# Fitting a minibinder to a Streptomyces phosphopantetheine-binding protein

The binder covers a patch of short helices and loops where exposed hydrophobic side chains lie among polar and acidic ones. The patch belongs to a phosphopantetheine-binding protein from Streptomyces sp. MUSC 14, and the sequence may represent just one domain.

Target: MNWDKRFEELLREYLPFLGADVPLEDDTDLRVSGLDSLGAVELLGSLEGAYGIHFVDDVLTLDTFATPAALWQTMTRLQQKKAA

Starting binder, 94 residues: SADRRRFLRYYELPKQQEFDLDYVVNFLKKLYEEWGESEEEFVVTVTAFALGYLMKRGESYEDIVKEIHEIFKNRLGLDVSEEEIKEIIKEALQ

Backbone model:
């Protein structure tokens, strides 16, 4: 997946169990990597601020926050919708 | 305690970022339902976030407790009394 460095840096802030030397992969399990409810709410707010997007109710799902690829794909879709 | 630390982090969150209360409560409900948090943890989390949010808006403590009770009752379908809410806040902020 072609996410930018800003996305990876923000996401890693909320993954305390993912070692700094471990690559962030498309299928990295965010929950296993330490994302909890507090981290998810903080990550939500940080991403909305950084990318100028709003996660509407139909994309606020476990699937969206399951992996970096799922989260990035949702963000890209929301950015395209806003940029139009 | 761990509960107190969890409370304080959620309590501080609305002071650090702009949120919509209903939006965050709905997200927390989804996480509670899907990530297997205990009802007790969920109740503490919602109480802490709502308290921090409503205090930032300048509402009185009594009105805040009533609003939190209404959130549990009307939005979340949970029977959490005003007395329980006051005890949660007291234990966290003592």
């Amino acid at each position: 997946m072609n996410w930018d460095k800003r996305f990876e840096e923000l996401l890693r802030e909320y993954l305390p169990f993912l070692g700094a030397d471990v690559p962030l992969e498309d299928d990295t399990d965010l929950r296993v990597s330490g994302l909890d409810s507090l981290g998810a709410v903080e990550l939500l707010g940080s991403l909305e601020g950084a990318y100028g997007i709003h996660f509407v109710d139909d994309v606020l799902t476990l699937d969206t926050f399951a992996t970096p690829a799922a989260l990035w794909q949702t963000m890209t879709r929301l950015q395209q919708k806003k940029a139009a | 305690s761990a509960d107190r630390r969890r409370f304080l982090r959620y309590y501080e969150l609305p002071k650090q970022q702009e949120f919509d209360l209903d939006y965050v409560v709905n997200f927390l409900k989804k996480l509670y339902e899907e990530w297997g948090e205990s009802e007790e943890e969920f109740v503490v989390t919602v109480t802490a976030f709502a308290l921090g949010y409503l205090m930032k808006r300048g509402e009185s403590y009594e009105d805040i407790v009533k609003e939190i009770h209404e959130i549990f009752k009307n939005r979340l379908g949970l029977d959490v009394s005003e007395e329980e809410i006051k005890e949660i806040i007291k234990e966290a902020l003592q």

Every structure and binding outcome here is computed, not measured. Each step makes one or more substitutions in the template, the best binder so far, and is compared with it.

## Helix 1, helix 2 and the loop between them

Step 1. What happens when the binder takes Asp20His, Tyr23Ser, Leu31Met and Glu34Leu together? Asp20 has no steady contact, Tyr23 rests on target Leu60, Leu31 on target Ser37 and Leu62, and Glu34 on that same leucine.

Result: Predicted affinity increases, and this becomes the template. His20 hydrogen-bonds to target His54 and Ser23 to target Asp57. Met31 meets target Ser37 and Ala40, while Leu34 gives target Leu62 a hydrophobic neighbor. Any of these could contribute.

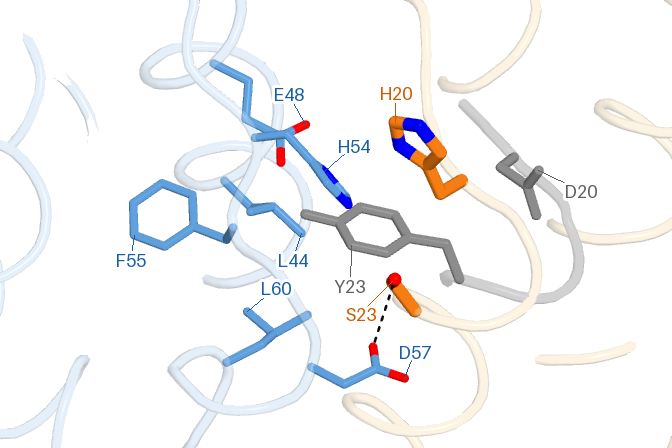
Tyr23Ser and Asp20His near target His54, Asp57 and Leu60, with old side chains gray, new ones orange and target residues blue. Only one of the repeated predictions is pictured each time, with dashes for its possible hydrogen bonds; the discussion ignores those that don't recur across predictions.

Step 2. How does Arg6Phe fare in the binder's first helix? Arg6 hydrogen-bonds to target Ser37 and lies against Leu38.

Result: The calculation strongly disfavors it. Phe6 finds no steady partner, the binder shifts, and its Arg9 loses a salt bridge to target Glu42. The arginine may help hold this particular pose.

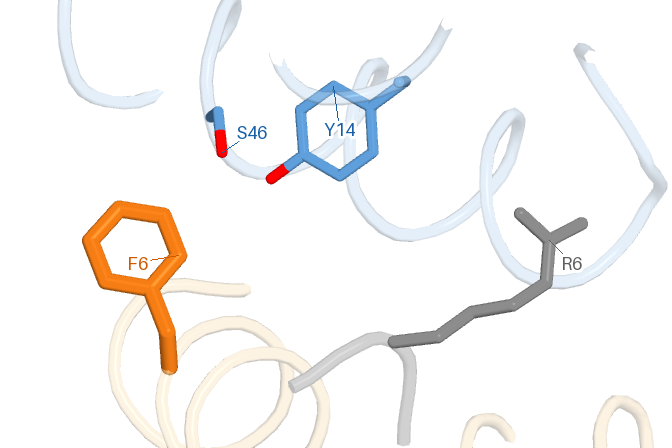
Arg6Phe with target Tyr14 and Ser46, the old binder overlaid on the new pose.

Step 3. What about Tyr10Leu, Leu13Arg, Phe19Ala and Ser23Arg together? On the target, Tyr10 hydrogen-bonds to Ser37 and the Leu38 backbone, Leu13 covers Val41 and Glu42, Phe19 touches Gly45, and Ser23 bonds to Asp57.

Result: Predicted affinity decreases sharply. Arg13 gains a salt bridge to target Glu48, but Leu10 and Arg23 only pack against the surface, and Ala19 has no steady contact. The lost hydrogen bonds and packing probably outweigh the new charge pair, though no single substitution can be blamed.

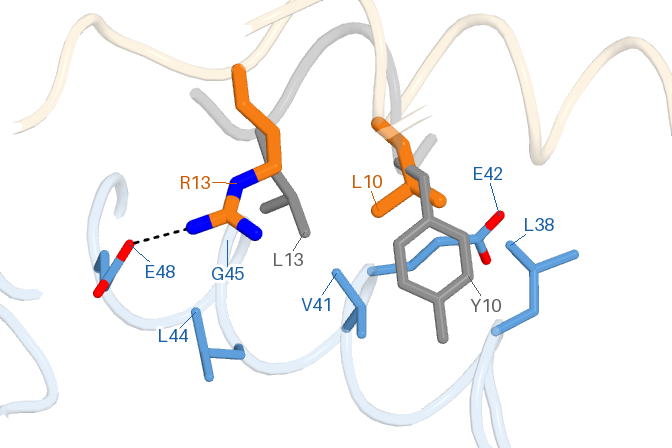
Tyr10Leu and Leu13Arg near target Leu38, Val41, Glu42 and Glu48, the old binder overlaid on the new pose.

Step 4. What does Gln17His do in the binder's loop? Gln17 touches target Gly45 and hydrogen-bonds to the backbone of Ser46.

Result: The calculation favors it, so His17 joins the template. It stays against target Gly45 and now bonds to that residue's backbone. A compact, polar ring may fit well where glycine leaves the main chain exposed.

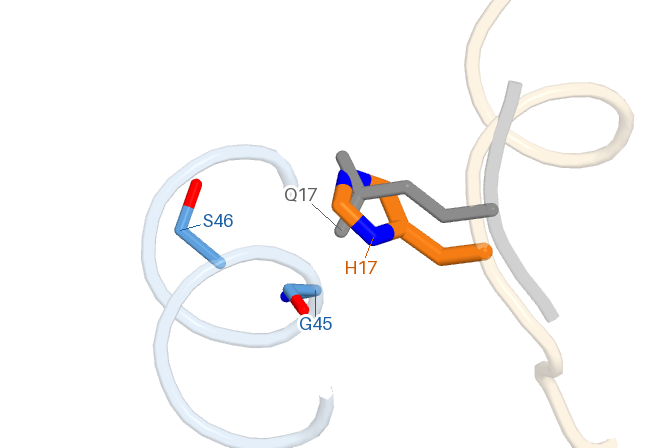
Gln17His beside target Gly45 and Ser46.

## Helix 2 beside the target's Leu62

Step 5. How does the binder respond to the charge reversal Lys30Glu? Lys30 hydrogen-bonds to the backbone of target Leu60.

Result: Predicted affinity increases, and Glu30 is carried forward. It lies against target Leu62 in a shifted pose. Binder Arg5 takes over the salt bridge to target Glu42, and binder Arg9 settles on target Val41. The benefit may come from this repositioning, since the local contact hardly explains it.

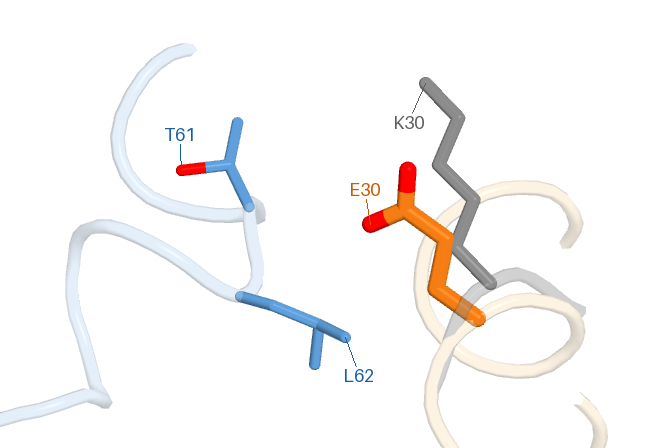
Lys30Glu near target Thr61 and Leu62, the old binder overlaid on the new pose.

Step 6. And Glu30Tyr at the same binder position? The glutamate's contact is with target Leu62.

Result: This is strongly disfavored by the calculation. Tyr30 also touches target Leu62, but the pose moves, and binder Arg5 and Arg9 lose their new contacts. Touching the leucine seems to matter less than how the whole binder sits.

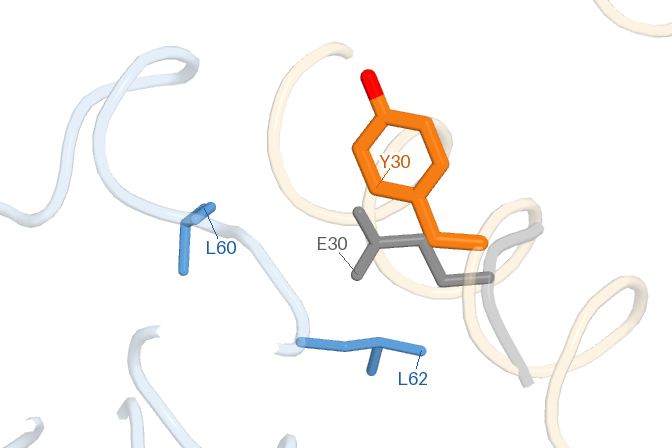
Glu30Tyr near target Leu60 and Leu62, the old binder overlaid on the new pose.

## The loop facing the target's Val56 and Asp57

Step 7. What follows from Phe19Lys? In the current pose, binder Phe19 lies across target Val56, Asp57 and Leu60.

Result: Predicted affinity falls steeply. The binder shifts, and Lys19 reaches target Leu44 and forms a salt bridge with Glu48. That pairing apparently cannot replace a ring covering hydrophobic surface.

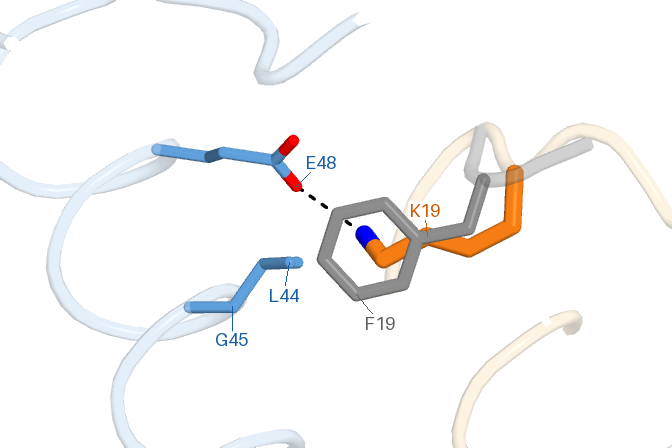
Phe19Lys near target Leu44, Gly45 and Glu48, the old binder overlaid on the new pose.

Step 8. How does the uncharged Phe19Asn compare? It replaces the same binder ring on target Val56, Asp57 and Leu60.

Result: The calculation disfavors it heavily too. Asn19 hydrogen-bonds to target Glu48, again in an altered pose. Both polar replacements abandon the valine and leucine, suggesting that this position needs hydrophobic bulk.

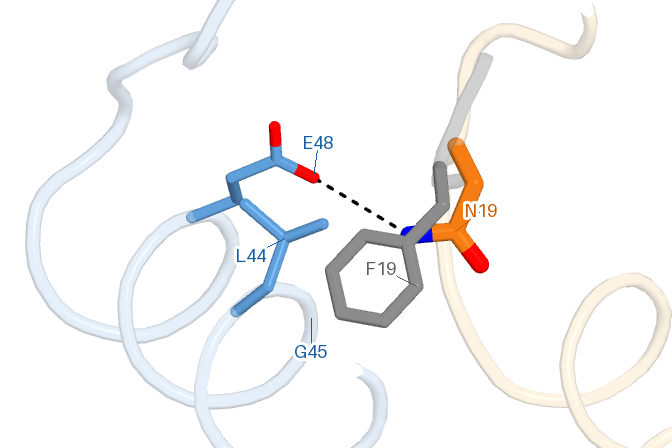
Phe19Asn near target Leu44, Gly45 and Glu48, the old binder overlaid on the new pose.

## Around the target's Asp36 and Ser37

Step 9. What does Arg6Phe do on the present template? Binder Arg6 now forms a salt bridge with target Asp36 and a hydrogen bond with Ser37.

Result: Predicted affinity is essentially unchanged, and the template keeps Arg6. This time Phe6 lies against target Asp36, Ser37 and Leu38, which may offset the lost polar contacts. The contrast with step 2 shows how much a substitution's effect can depend on the surrounding design.

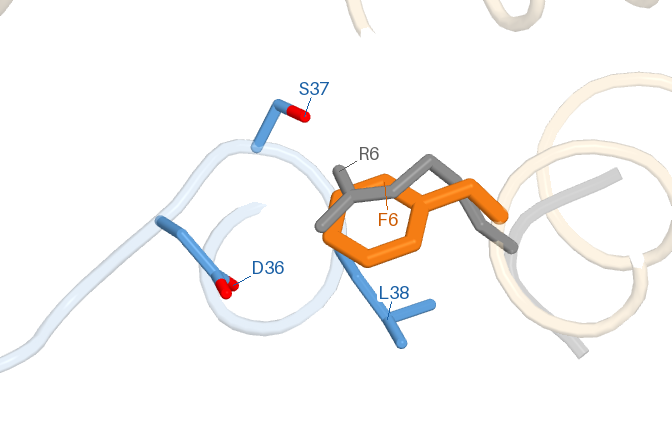
Arg6Phe beside target Asp36, Ser37 and Leu38.

Step 10. What is the effect of Glu37Met? Binder Glu37 hydrogen-bonds to target Ser37 while sitting near the like charge of target Asp36.

Result: The calculation is about neutral, so Glu37 stays. Met37 only grazes target Ser37, and binder Glu41 picks up a hydrogen bond to that serine. Relief from repulsion may balance the contacts given up.

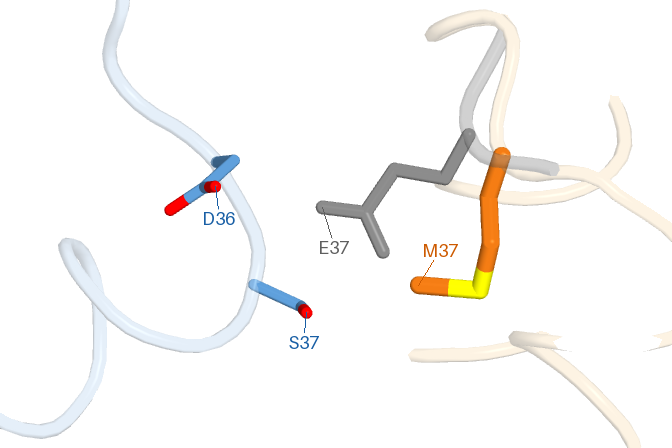
Glu37Met beside target Asp36 and Ser37.

## The hydrophobic patch and its margins

Step 11. What difference does the added hydroxyl of Phe27Tyr make? Binder Phe27 nestles among target Ala40, Leu60, Thr61 and Phe65.

Result: Predicted affinity decreases substantially. Tyr27 keeps the other neighbors but loses target Ala40 and gains no hydrogen bond to the target. A hydroxyl without a partner is probably costly in this largely nonpolar site.

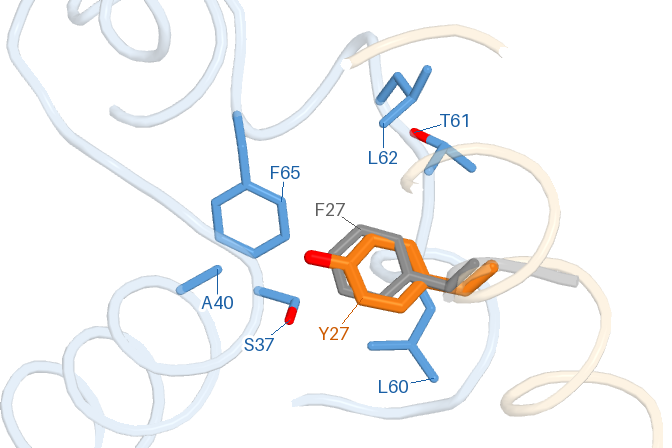
Phe27Tyr among target Ala40, Leu60, Thr61 and Phe65.

Step 12. How do His17Gln, Glu18Asn, Trp35Glu and Gly36Tyr fare together? Binder His17 now bonds to target Glu48 and touches His54, while binder Glu18 brushes target Asp57. Binder Trp35 covers target Arg31, Leu35, Leu62 and Phe65, and binder Gly36 has no steady contact.

Result: The set is strongly disfavored by the calculation. In a shifted pose, Gln17 touches target Gly45, Asn18 makes only glancing contacts, and Tyr36 meets target Arg31. Glu35 has no steady partner. Losing the tryptophan is a plausible cause, but it is not isolated here.

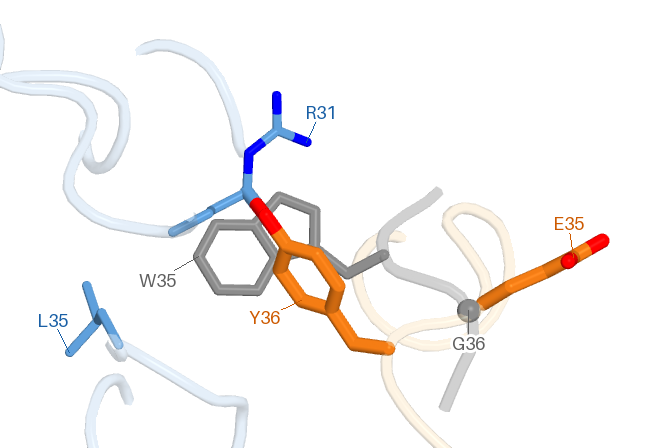
Trp35Glu and Gly36Tyr near target Arg31 and Leu35, the old binder overlaid on the new pose.

Step 13. What comes of combining Arg6Glu, His20Ala, Ser23Gln and Trp35Lys? Binder Arg6 pairs with target Asp36, binder His20 and Ser23 hydrogen-bond to target Asp57, and binder Trp35 spans the patch from target Arg31 to Phe65.

Result: Predicted affinity drops a long way, and the binder moves. Glu6 touches target Leu38, Lys35 bonds to the backbone of target Leu35, and neither Ala20 nor Gln23 holds target Asp57. With several anchors gone at once, the cost cannot be divided among them.

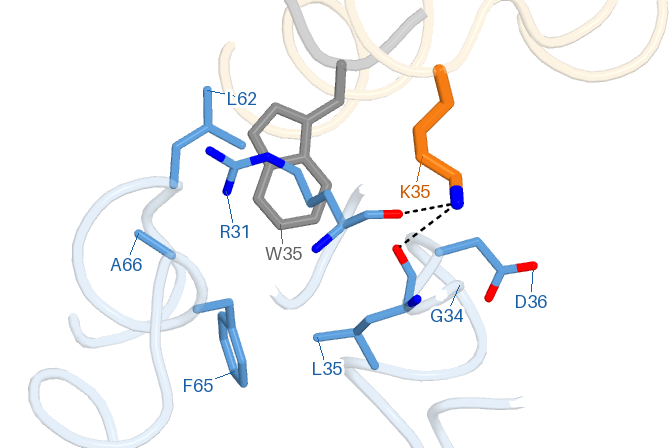
Trp35Lys near target Arg31, Leu35, Leu62 and Phe65.

Step 14. How does His17Tyr behave in the binder's loop? His17 hydrogen-bonds to target Glu48 and rests against His54.

Result: The calculation disfavors it, though less severely. The pose changes, and Tyr17 lies on target Gly45 and Ser46 without the bond to Glu48. Histidine's smaller ring and its nitrogens probably suit this polar edge better.

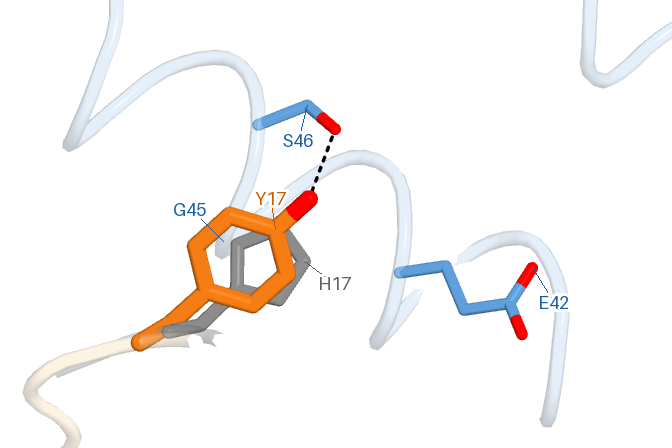
His17Tyr near target Glu42, Gly45 and Ser46, the old binder overlaid on the new pose.

Step 15. What happens with Arg9Pro, His17Asn, Glu30Asp and Leu34Met? Binder Arg9 lies along target Leu38, Val41 and Glu42, bonding to the valine's backbone. Binder His17 meets target Glu48 and His54, and binder Glu30 and Leu34 flank target Leu62.

Result: There is a large decrease in predicted affinity, with a shift in pose. Asp30 and Met34 still touch target Leu62, but Asn17 scarcely reaches target His54 and Pro9 has no steady contact. Proline could also distort helix 1, although its share of the loss is unknown.

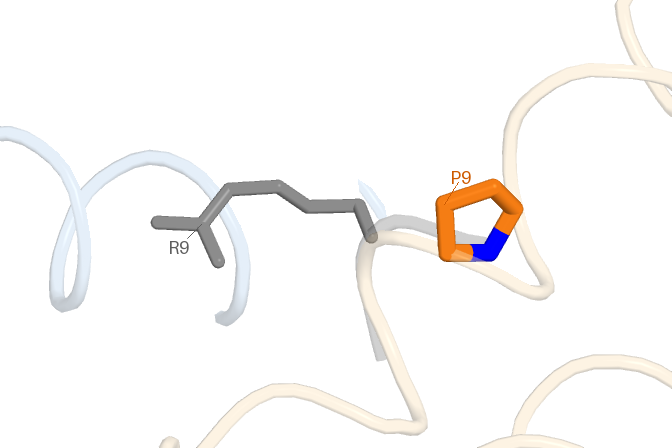
Arg9Pro, with the old binder overlaid on the new pose and no target residue close enough to draw.

Step 16. What does Trp35Gln do by itself? Binder Trp35 covers target Arg31, Leu35, Leu62 and Phe65, and its backbone hydrogen-bonds to that arginine.

Result: The calculation strongly disfavors it. Gln35 touches target Arg31 and bonds to the Leu35 backbone, but no longer reaches Leu62 or Phe65. Broad hydrophobic coverage appears to be what counts, consistent with the glutamate and lysine variants.

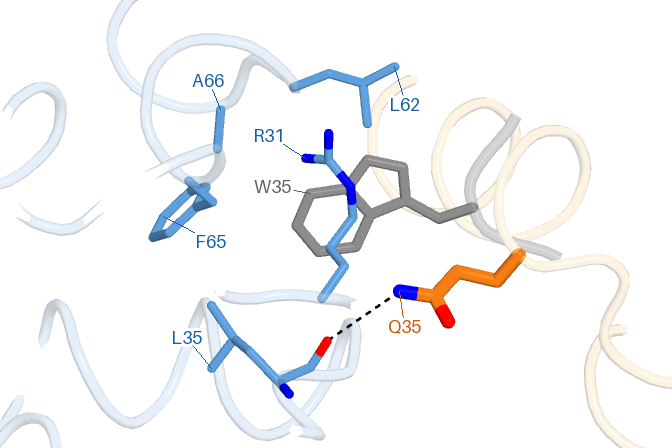
Trp35Gln near target Arg31, Leu35, Leu62 and Phe65.

## What this target asks of a binder

The best design is the template from step 5, carrying Gln17His, Asp20His, Tyr23Ser, Lys30Glu, Leu31Met and Glu34Leu. The calculation favors it strongly over the starting binder, and its predicted interface is confident.

Final binder: SADRRRFLRYYELPKQHEFHLDSVVNFLKEMYELWGESEEEFVVTVTAFALGYLMKRGESYEDIVKEIHEIFKNRLGLDVSEEEIKEIIKEALQ

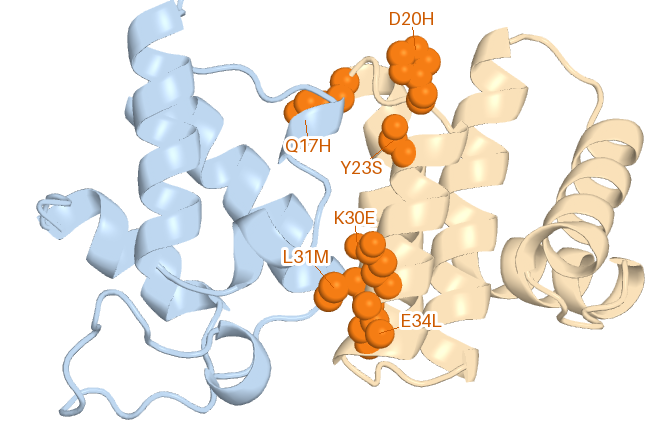
The final complex, with the target pale blue, the binder pale orange and side chains that differ from the start as orange spheres.

The predictions favor large hydrophobic side chains at three binder positions: Phe19 over target Val56 and Leu60, Phe27 among target Ala40, Leu60 and Phe65, and Trp35 across target Leu35, Leu62 and Phe65. Binder Met31 and Leu34 add packing around target Leu62, though their individual value is unresolved.

Around this core, the favored binder places His17 by target Glu48, His20 and Ser23 by target Asp57, and Glu30 beside target Leu62. Its first helix lays Arg9, Tyr10 and Leu13 against target Val41 and offers arginines to target Asp36 and Glu42. On this template, binder positions 6 and 37 each tolerate a hydrophobic replacement.

The predictions argue against polar side chains at binder positions 19 and 35, tyrosine at 17, 27 or 30, and giving up hydrophobic coverage for a new salt bridge or hydrogen bond.